# Editing a minibinder against bacterial inorganic pyrophosphatase

Target, bacterial inorganic pyrophosphatase: MAPLPPEPVPDLALAADDPAAFWRAIDEIVNNSRLVIDRPAGSHHPKYRHVTYPLDYGYLADTASMDGGGIDVWRGRSGSTEPVAIACTVDLLKKDSEIKILLGCTPQEVETVLRFHNSSKYMKAIVVTRP

Starting binder: GRRNRYEFTDEEQLAIAEMMLEIIAAAEDYRANGGGSRAAKIEFLTKYYGDYMADEIAELDDEELDRRFREAMDDTEEVRNDPDFYDEYRRLAR

The two are predicted to dock like this:
Amino acid sequence: MAPLPPEPVPDLALAADDPAAFWRAIDEIVNNSRLVIDRPAGSHHPKYRHVTYPLDYGYLADTASMDGGGIDVWRGRSGSTEPVAIACTVDLLKKDSEIKILLGCTPQEVETVLRFHNSSKYMKAIVVTRP
Amino acid sequence: GRRNRYEFTDEEQLAIAEMMLEIIAAAEDYRANGGGSRAAKIEFLTKYYGDYMADEIAELDDEELDRRFREAMDDTEEVRNDPDFYDEYRRLAR
Repeated sequence: MAPLPPEPVPDLALAADDPAAFWRAIDEIVNNSRLVIDRPAGSHHPKYRHVTYPLDYGYLADTASMDGGGIDVWRGRSGSTEPVAIACTVDLLKKDSEIKILLGCTPQEVETVLRFHNSSKYMKAIVVTRP
Repeated sequence: GRRNRYEFTDEEQLAIAEMMLEIIAAAEDYRANGGGSRAAKIEFLTKYYGDYMADEIAELDDEELDRRFREAMDDTEEVRNDPDFYDEYRRLAR
């Protein structure tokens, strides 16, 4: 029996046996958490006015977030809350790493977020886009 | 670990201050080079806000560009003339 053309084979480093499972988990946490935008697009930090946010920036709140904040999010200008990418950041000052979920961002807006998180020598980031 | 979206560590404050020193230098370059053109204002504002804002700055009409330029230049001048800024920078940079 001649098989159908194989599905694209994911890189073993990127997926195990269900490459969409990560994104379904992202969908679930976004859909079940309250989105708070506390840094609207174009706003700046109240003390350091040159620190400006190019898109809506906020976090996912729930009852657990009282311990210092939920997962950070960026929201594109469309206002869509569909997860389209994540940014993986490394902060050399805090010595931590985080994910930030990009909601409804166009490819250009994804690039803006990437530039934002790479704008200092103390924070670096990569982006993983949703297939 | 705990996270506070409004709190900066000493190291983060140092990085922010270093950015402001570069912005102060850019303001001096603007004044020394005769300034006033739309291109010069865009160049300064791109340094002030960061290159990730360049497309939005370039799209501003002249009235809004001038308003934002004046606000940013005023902020920069206020910091340049504030001895507490330099004292804090030296404390952080030890």

All structures and effects described here are computed predictions, and none has been confirmed by experiment.

## Step 1: E12→D

With E12→D in the binder's first helix, predicted binding was stronger. Aspartate kept the salt bridge to target K94 and stayed near the negative target D91, but no longer packed against the lysine. Further along, binder E18 gained a salt bridge to target K121 and packing against Y122, so the shorter side chain may have let the helix settle better. This design became the reference, the basis for further edits.

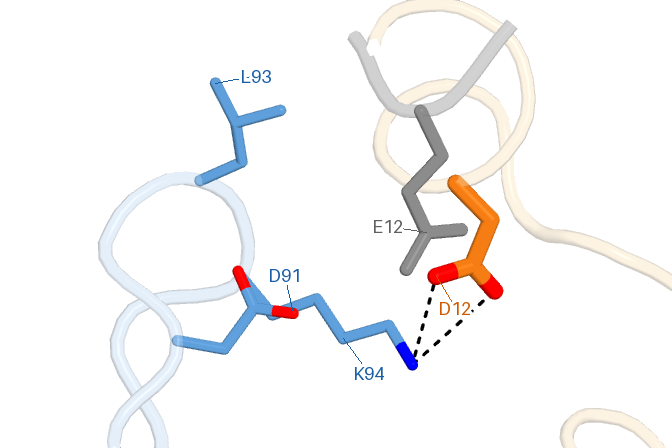
E12→D, with the old side chain in gray, the new one in orange and target D91, L93 and K94 in blue. Each close-up shows one of several predicted models, with close polar atoms joined by dashes; the discussion ignores those that don't recur across predictions.

## Step 2: Y6→F/I16→T/Y52→H/E56→Q

Predicted affinity fell sharply with Y6→F/I16→T/Y52→H/E56→Q, and the reference stayed. No reliable pose emerged, leaving only the old contacts as clues. Binder I16 had rested against target Y48 and V51, while binder E56 had paired with target R77. Binder Y52 had hydrogen-bonded to the backbone of target T52 and lain against P54, R115, F116 and S119. Disturbing any of these could have contributed.

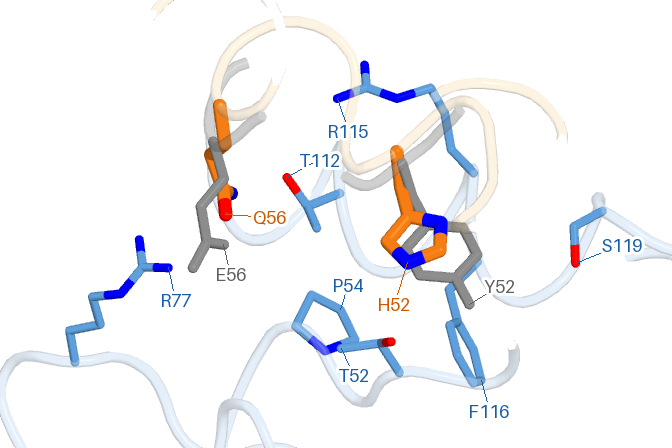
Y52→H and E56→Q with target T52, P54, R77, R115 and F116.

## Step 3: G1→S/F8→Y/M19→E

G1→S/F8→Y/M19→E was computed to be favorable and was carried forward. In the binder's opening loop, Y8 kept a ring against target H45 and added a hydrogen bond to Y53. Binder E19 hydrogen-bonded to target H50, where methionine had only packed, and binder S1 merely grazed the surface. The new hydrogen bonds plausibly helped, though neither was tested alone.

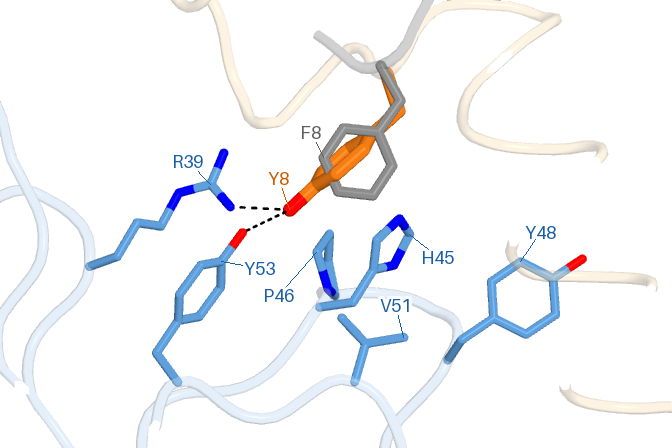
F8→Y with target R39, H45, P46, Y48 and Y53.

## Step 4: Y6→D/Y48→F/Y49→F/E56→R

Y6→D/Y48→F/Y49→F/E56→R left predicted affinity about the same and was not adopted. Binder D6 formed a salt bridge with target R39 but sat near the acidic D38. Binder R56 replaced an attraction to target R77 with a like charge, and binder F48 retained packing against target H50. Gains and losses may have canceled.

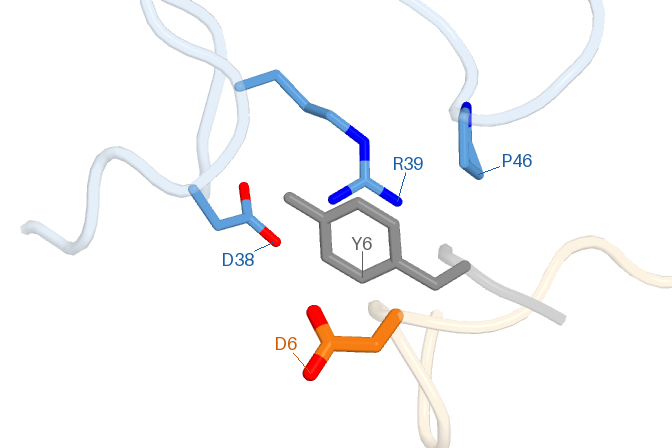
Y6→D with target D38, R39 and P46.

## Step 5: E11→Q/E18→L/Y48→D/F85→W

After E11→Q/E18→L/Y48→D/F85→W, predicted binding was far weaker, and the edits were dropped. The binder could not be placed with confidence, so the cause is uncertain. Leucine cannot reproduce the polar bonds from binder E18 to target K121 and Y122, and aspartate lacks the ring that binder Y48 had laid against target H50.

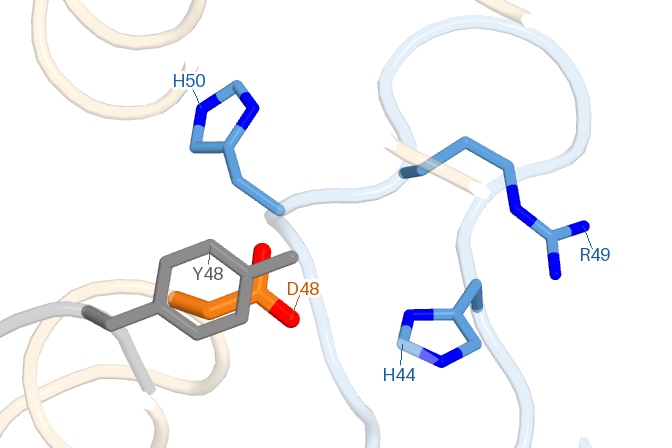
Binder Y48→D with target H44, R49 and H50.

## Step 6: A15→E

A15→E, in the first helix, made no appreciable difference to predicted binding. Glutamate preserved the packing against target Y122 and added a hydrogen bond to S120, which perhaps only repaid the cost of drawing a charge away from water. The reference kept alanine.

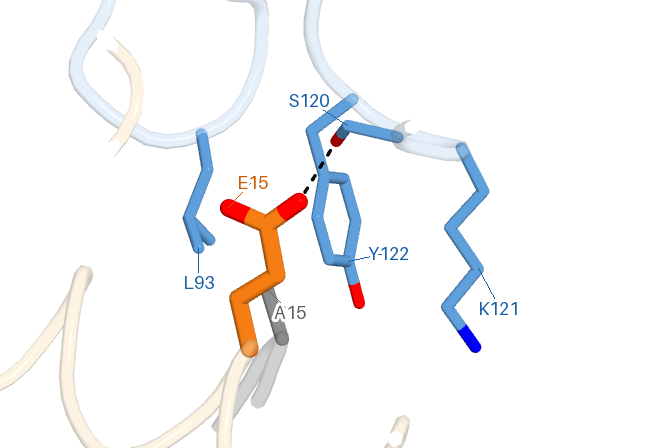
A15→E with target L93, S120, K121 and Y122.

## Step 7: R3→Y/Y6→F/Y48→Q/D75→Y

R3→Y/Y6→F/Y48→Q/D75→Y was expected to reduce affinity greatly and was discarded. The binder shifted, bringing its Y3 against target F116, while its position 6 lost hold of target R39 and P46. Binder Y75 hydrogen-bonded to the backbone of target R49, but the salt bridge from binder D12 and the packing of binder F85 against target Y48 disappeared. The new contacts apparently could not compensate.

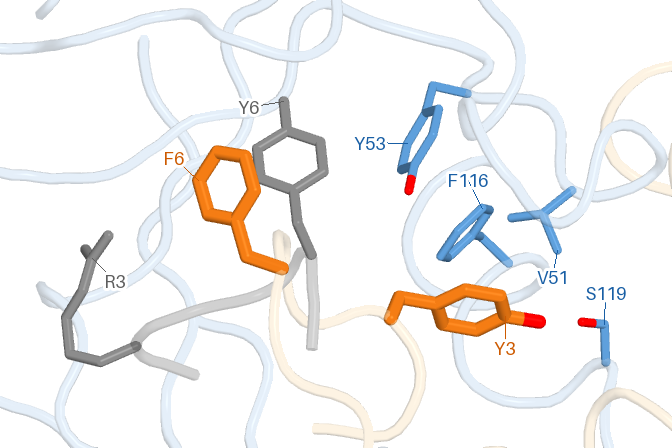
R3→Y and Y6→F with target V51, Y53, F116 and S119, the old binder overlaid on the new pose.

## Step 8: S1→G/D12→E/E19→S

With S1→G/D12→E/E19→S, predicted affinity fell, so the reference stood. Binder G1 made a backbone hydrogen bond with target D72, and binder S19 still bonded to target H50. However, binder E12 remained near target D91 without the salt bridge to K94, and binder R5 lost its pairing with target D72. Poorer charge pairing may explain the decline.

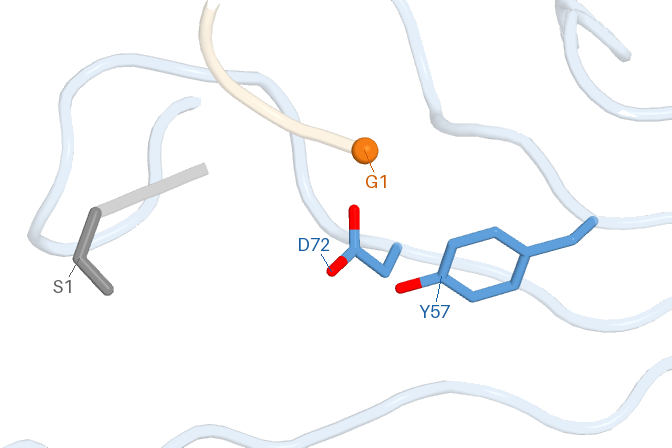
S1→G with target Y57 and D72, the old binder overlaid on the new pose.

## Step 9: R2→F/E11→I/A15→V/I23→L

R2→F/E11→I/A15→V/I23→L was computed to be unfavorable and was set aside. Binder F2 only brushed target Y59, while binder V15 and L23 kept their predecessors' partners. Binder I11 held target L93 but lost K94, and binder E18 stopped packing against target Y122. The added hydrophobic surface seemed to find little to bury itself against.

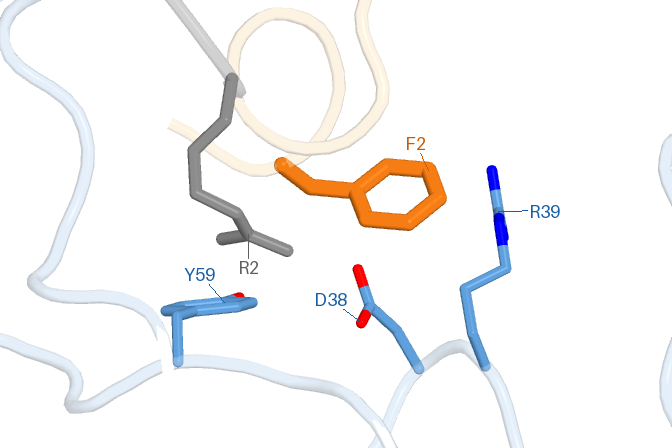
R2→F with target D38, R39 and Y59, the old binder overlaid on the new pose.

## Step 10: Q13→N

Q13→N raised predicted affinity and entered the reference. Glutamine at this first-helix position had made no stable target contact, whereas asparagine hydrogen-bonded to target H45. Being one carbon shorter probably placed the amide at a better distance from the histidine.

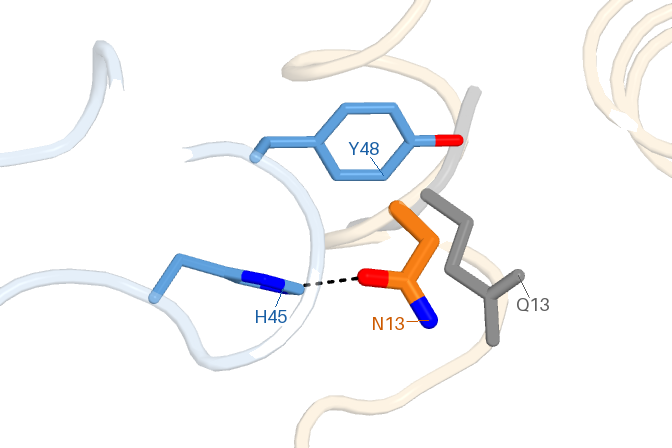
Q13→N with target H45 and Y48.

## Step 11: A15→E/I16→A/G35→S/D75→F

A15→E/I16→A/G35→S/D75→F was expected to enhance affinity and became the reference. Binder A16 stayed against target Y48 and made a backbone hydrogen bond with H50. Binder N13 and A17 now also packed against target Y48, suggesting that less bulk at position 16 let the helix approach more closely.

Binder F75 lay against target R49, binder S35 made no lasting contact, and binder R5 lost its salt bridges. Binder E15 again bonded to target S120, but that edit had been neutral alone, so the gain probably involved its companions.

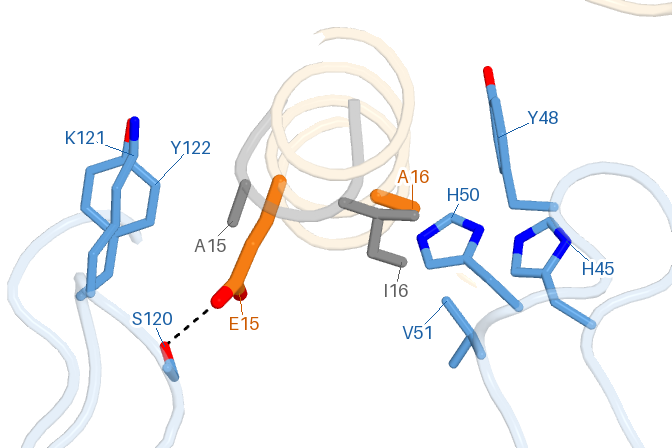
I16→A and A15→E with target Y48, H50, S120 and Y122.

## Step 12: Y48→L

Y48→L, in the binder's second helix, weakened predicted binding and was rejected. Leucine still touched target H50, and binder Y49 joined it, so the contacts do not explain the loss. A flat ring may suit the histidine better, consistent with phenylalanine being tolerated in step 4.

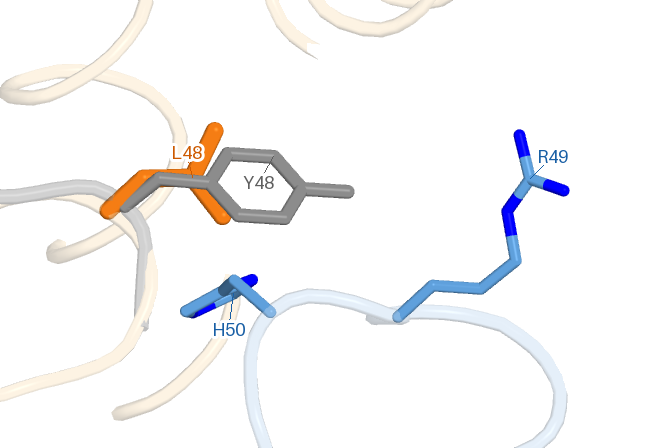
Binder Y48→L with target R49 and H50.

## Step 13: Y52→P

On introducing Y52→P into the third helix, predicted affinity fell, and the reference kept tyrosine. Proline still met target R115 and F116 but lost P54 and the hydrogen bond to the T52 backbone. It probably could not span this patch, and it may also have strained the helix.

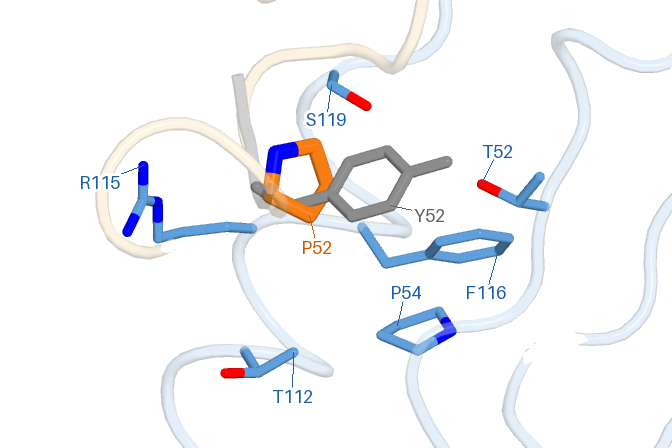
Y52→P with target T52, P54, R115 and F116.

## Step 14: E22→Q

E22→Q was computed to be roughly neutral and was not retained. Neither side chain at this first-helix position engaged the target consistently, which may be why its charge mattered little. Binder R5 regained a salt bridge to target D72 but also approached the positive R39.

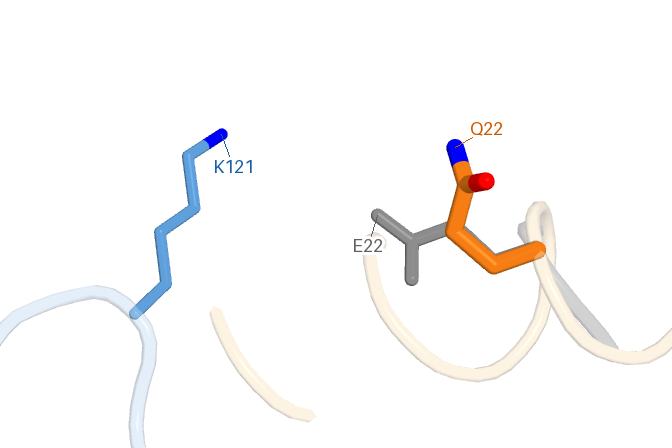
E22→Q with target K121.

## Step 15: E7→S/E15→D/E18→Q

E7→S/E15→D/E18→Q gave weaker predicted binding, leaving the reference unchanged. Binder S7 stayed peripheral, and binder D15 kept the contacts with target S120 and Y122. Binder Q18 still held target Y122 but, being uncharged, lost the salt bridge to K121. That loss is a likely cause, although it was not isolated.

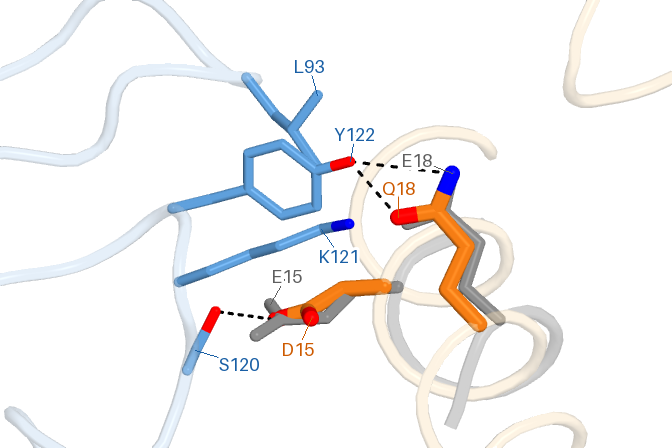
E15→D and E18→Q with target S120, K121 and Y122.

## Step 16: Y6→Q/N13→W/Y52→F/F85→L

Y6→Q/N13→W/Y52→F/F85→L was computed to be strongly unfavorable and was not kept. Binder W13 and F52 preserved packing but lost the hydrogen bonds to target H45 and T52, respectively. Binder Q6 let go of target R39, binder Y8 lost its packing, and binder L85 touched target K47 instead of Y48. Several anchors seem to have loosened together.

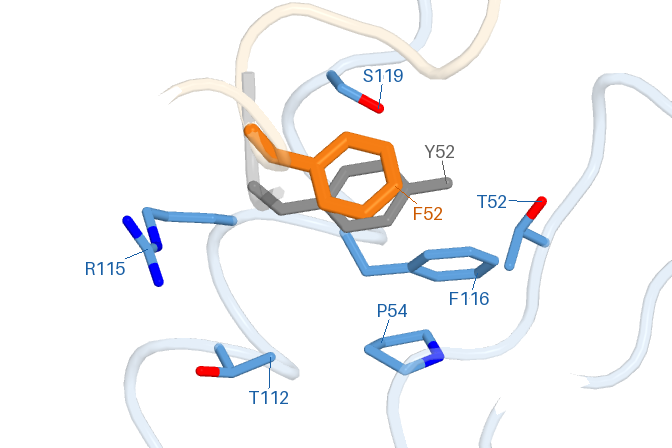
Y52→F with target T52, P54, R115 and F116.

## Step 17: R3→Q/I23→F/D55→Q

R3→Q/I23→F/D55→Q was expected to reduce affinity, and the reference remained. Binder Q55 gained a hydrogen bond to target Q108, but binder Q3 lost contact with target Y59. Binder F23 still met target H50, yet binder A16 lost its backbone bond to that histidine, possibly because the larger ring displaced the helix.

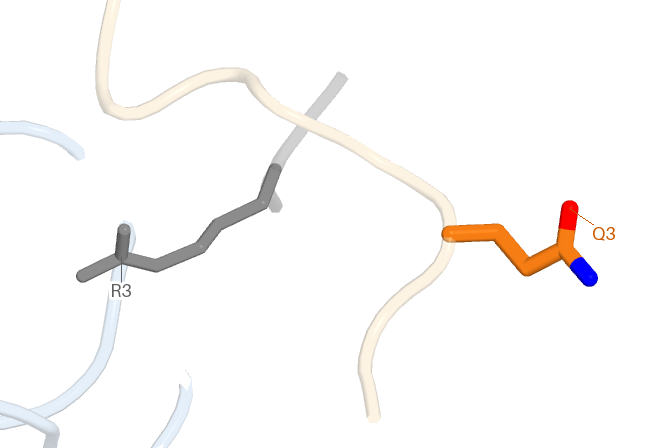
R3→Q, with the old binder overlaid on the new pose and no target residue near enough to draw.

## The resulting design

The best design was the reference from step 11, with far stronger predicted binding than the start. It carried G1→S/F8→Y/E12→D/Q13→N/A15→E/I16→A/M19→E/G35→S/D75→F.

Final binder: SRRNRYEYTDEDNLEAAEEMLEIIAAAEDYRANGSGSRAAKIEFLTKYYGDYMADEIAELDDEELDRRFREAMDFTEEVRNDPDFYDEYRRLAR

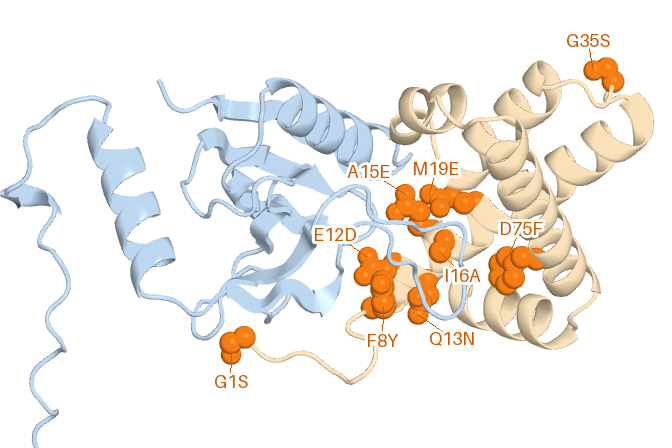
The final complex, with the target in pale blue, the binder in pale orange and side chains changed from the start as orange spheres.

## What this target wants from a binder

The predictions favor a first helix fitted closely against target H45, Y48 and H50, with acidic side chains facing target K94 and K121. Short polar residues at binder D12 and N13 have the clearest support, since each helped alone. Tyrosine at binder position 8, alanine at 16 and glutamate at 19 arrived in favorable combinations, and glutamate at 18 appears worth keeping for target K121 and Y122.

Elsewhere, the predictions favor aromatic side chains: a ring at binder position 48 against target H50, and tyrosine at binder position 52 to cover target P54, R115 and F116 while bonding to the T52 backbone. Binder F75 and F85 added packing against target R49 and Y48, though neither was tested alone.

Edits to avoid are those that remove these rings, strip their hydrogen-bonding groups or neutralize the paired acids. Extra hydrophobic bulk or an additional hydrogen bond did not reliably raise predicted affinity.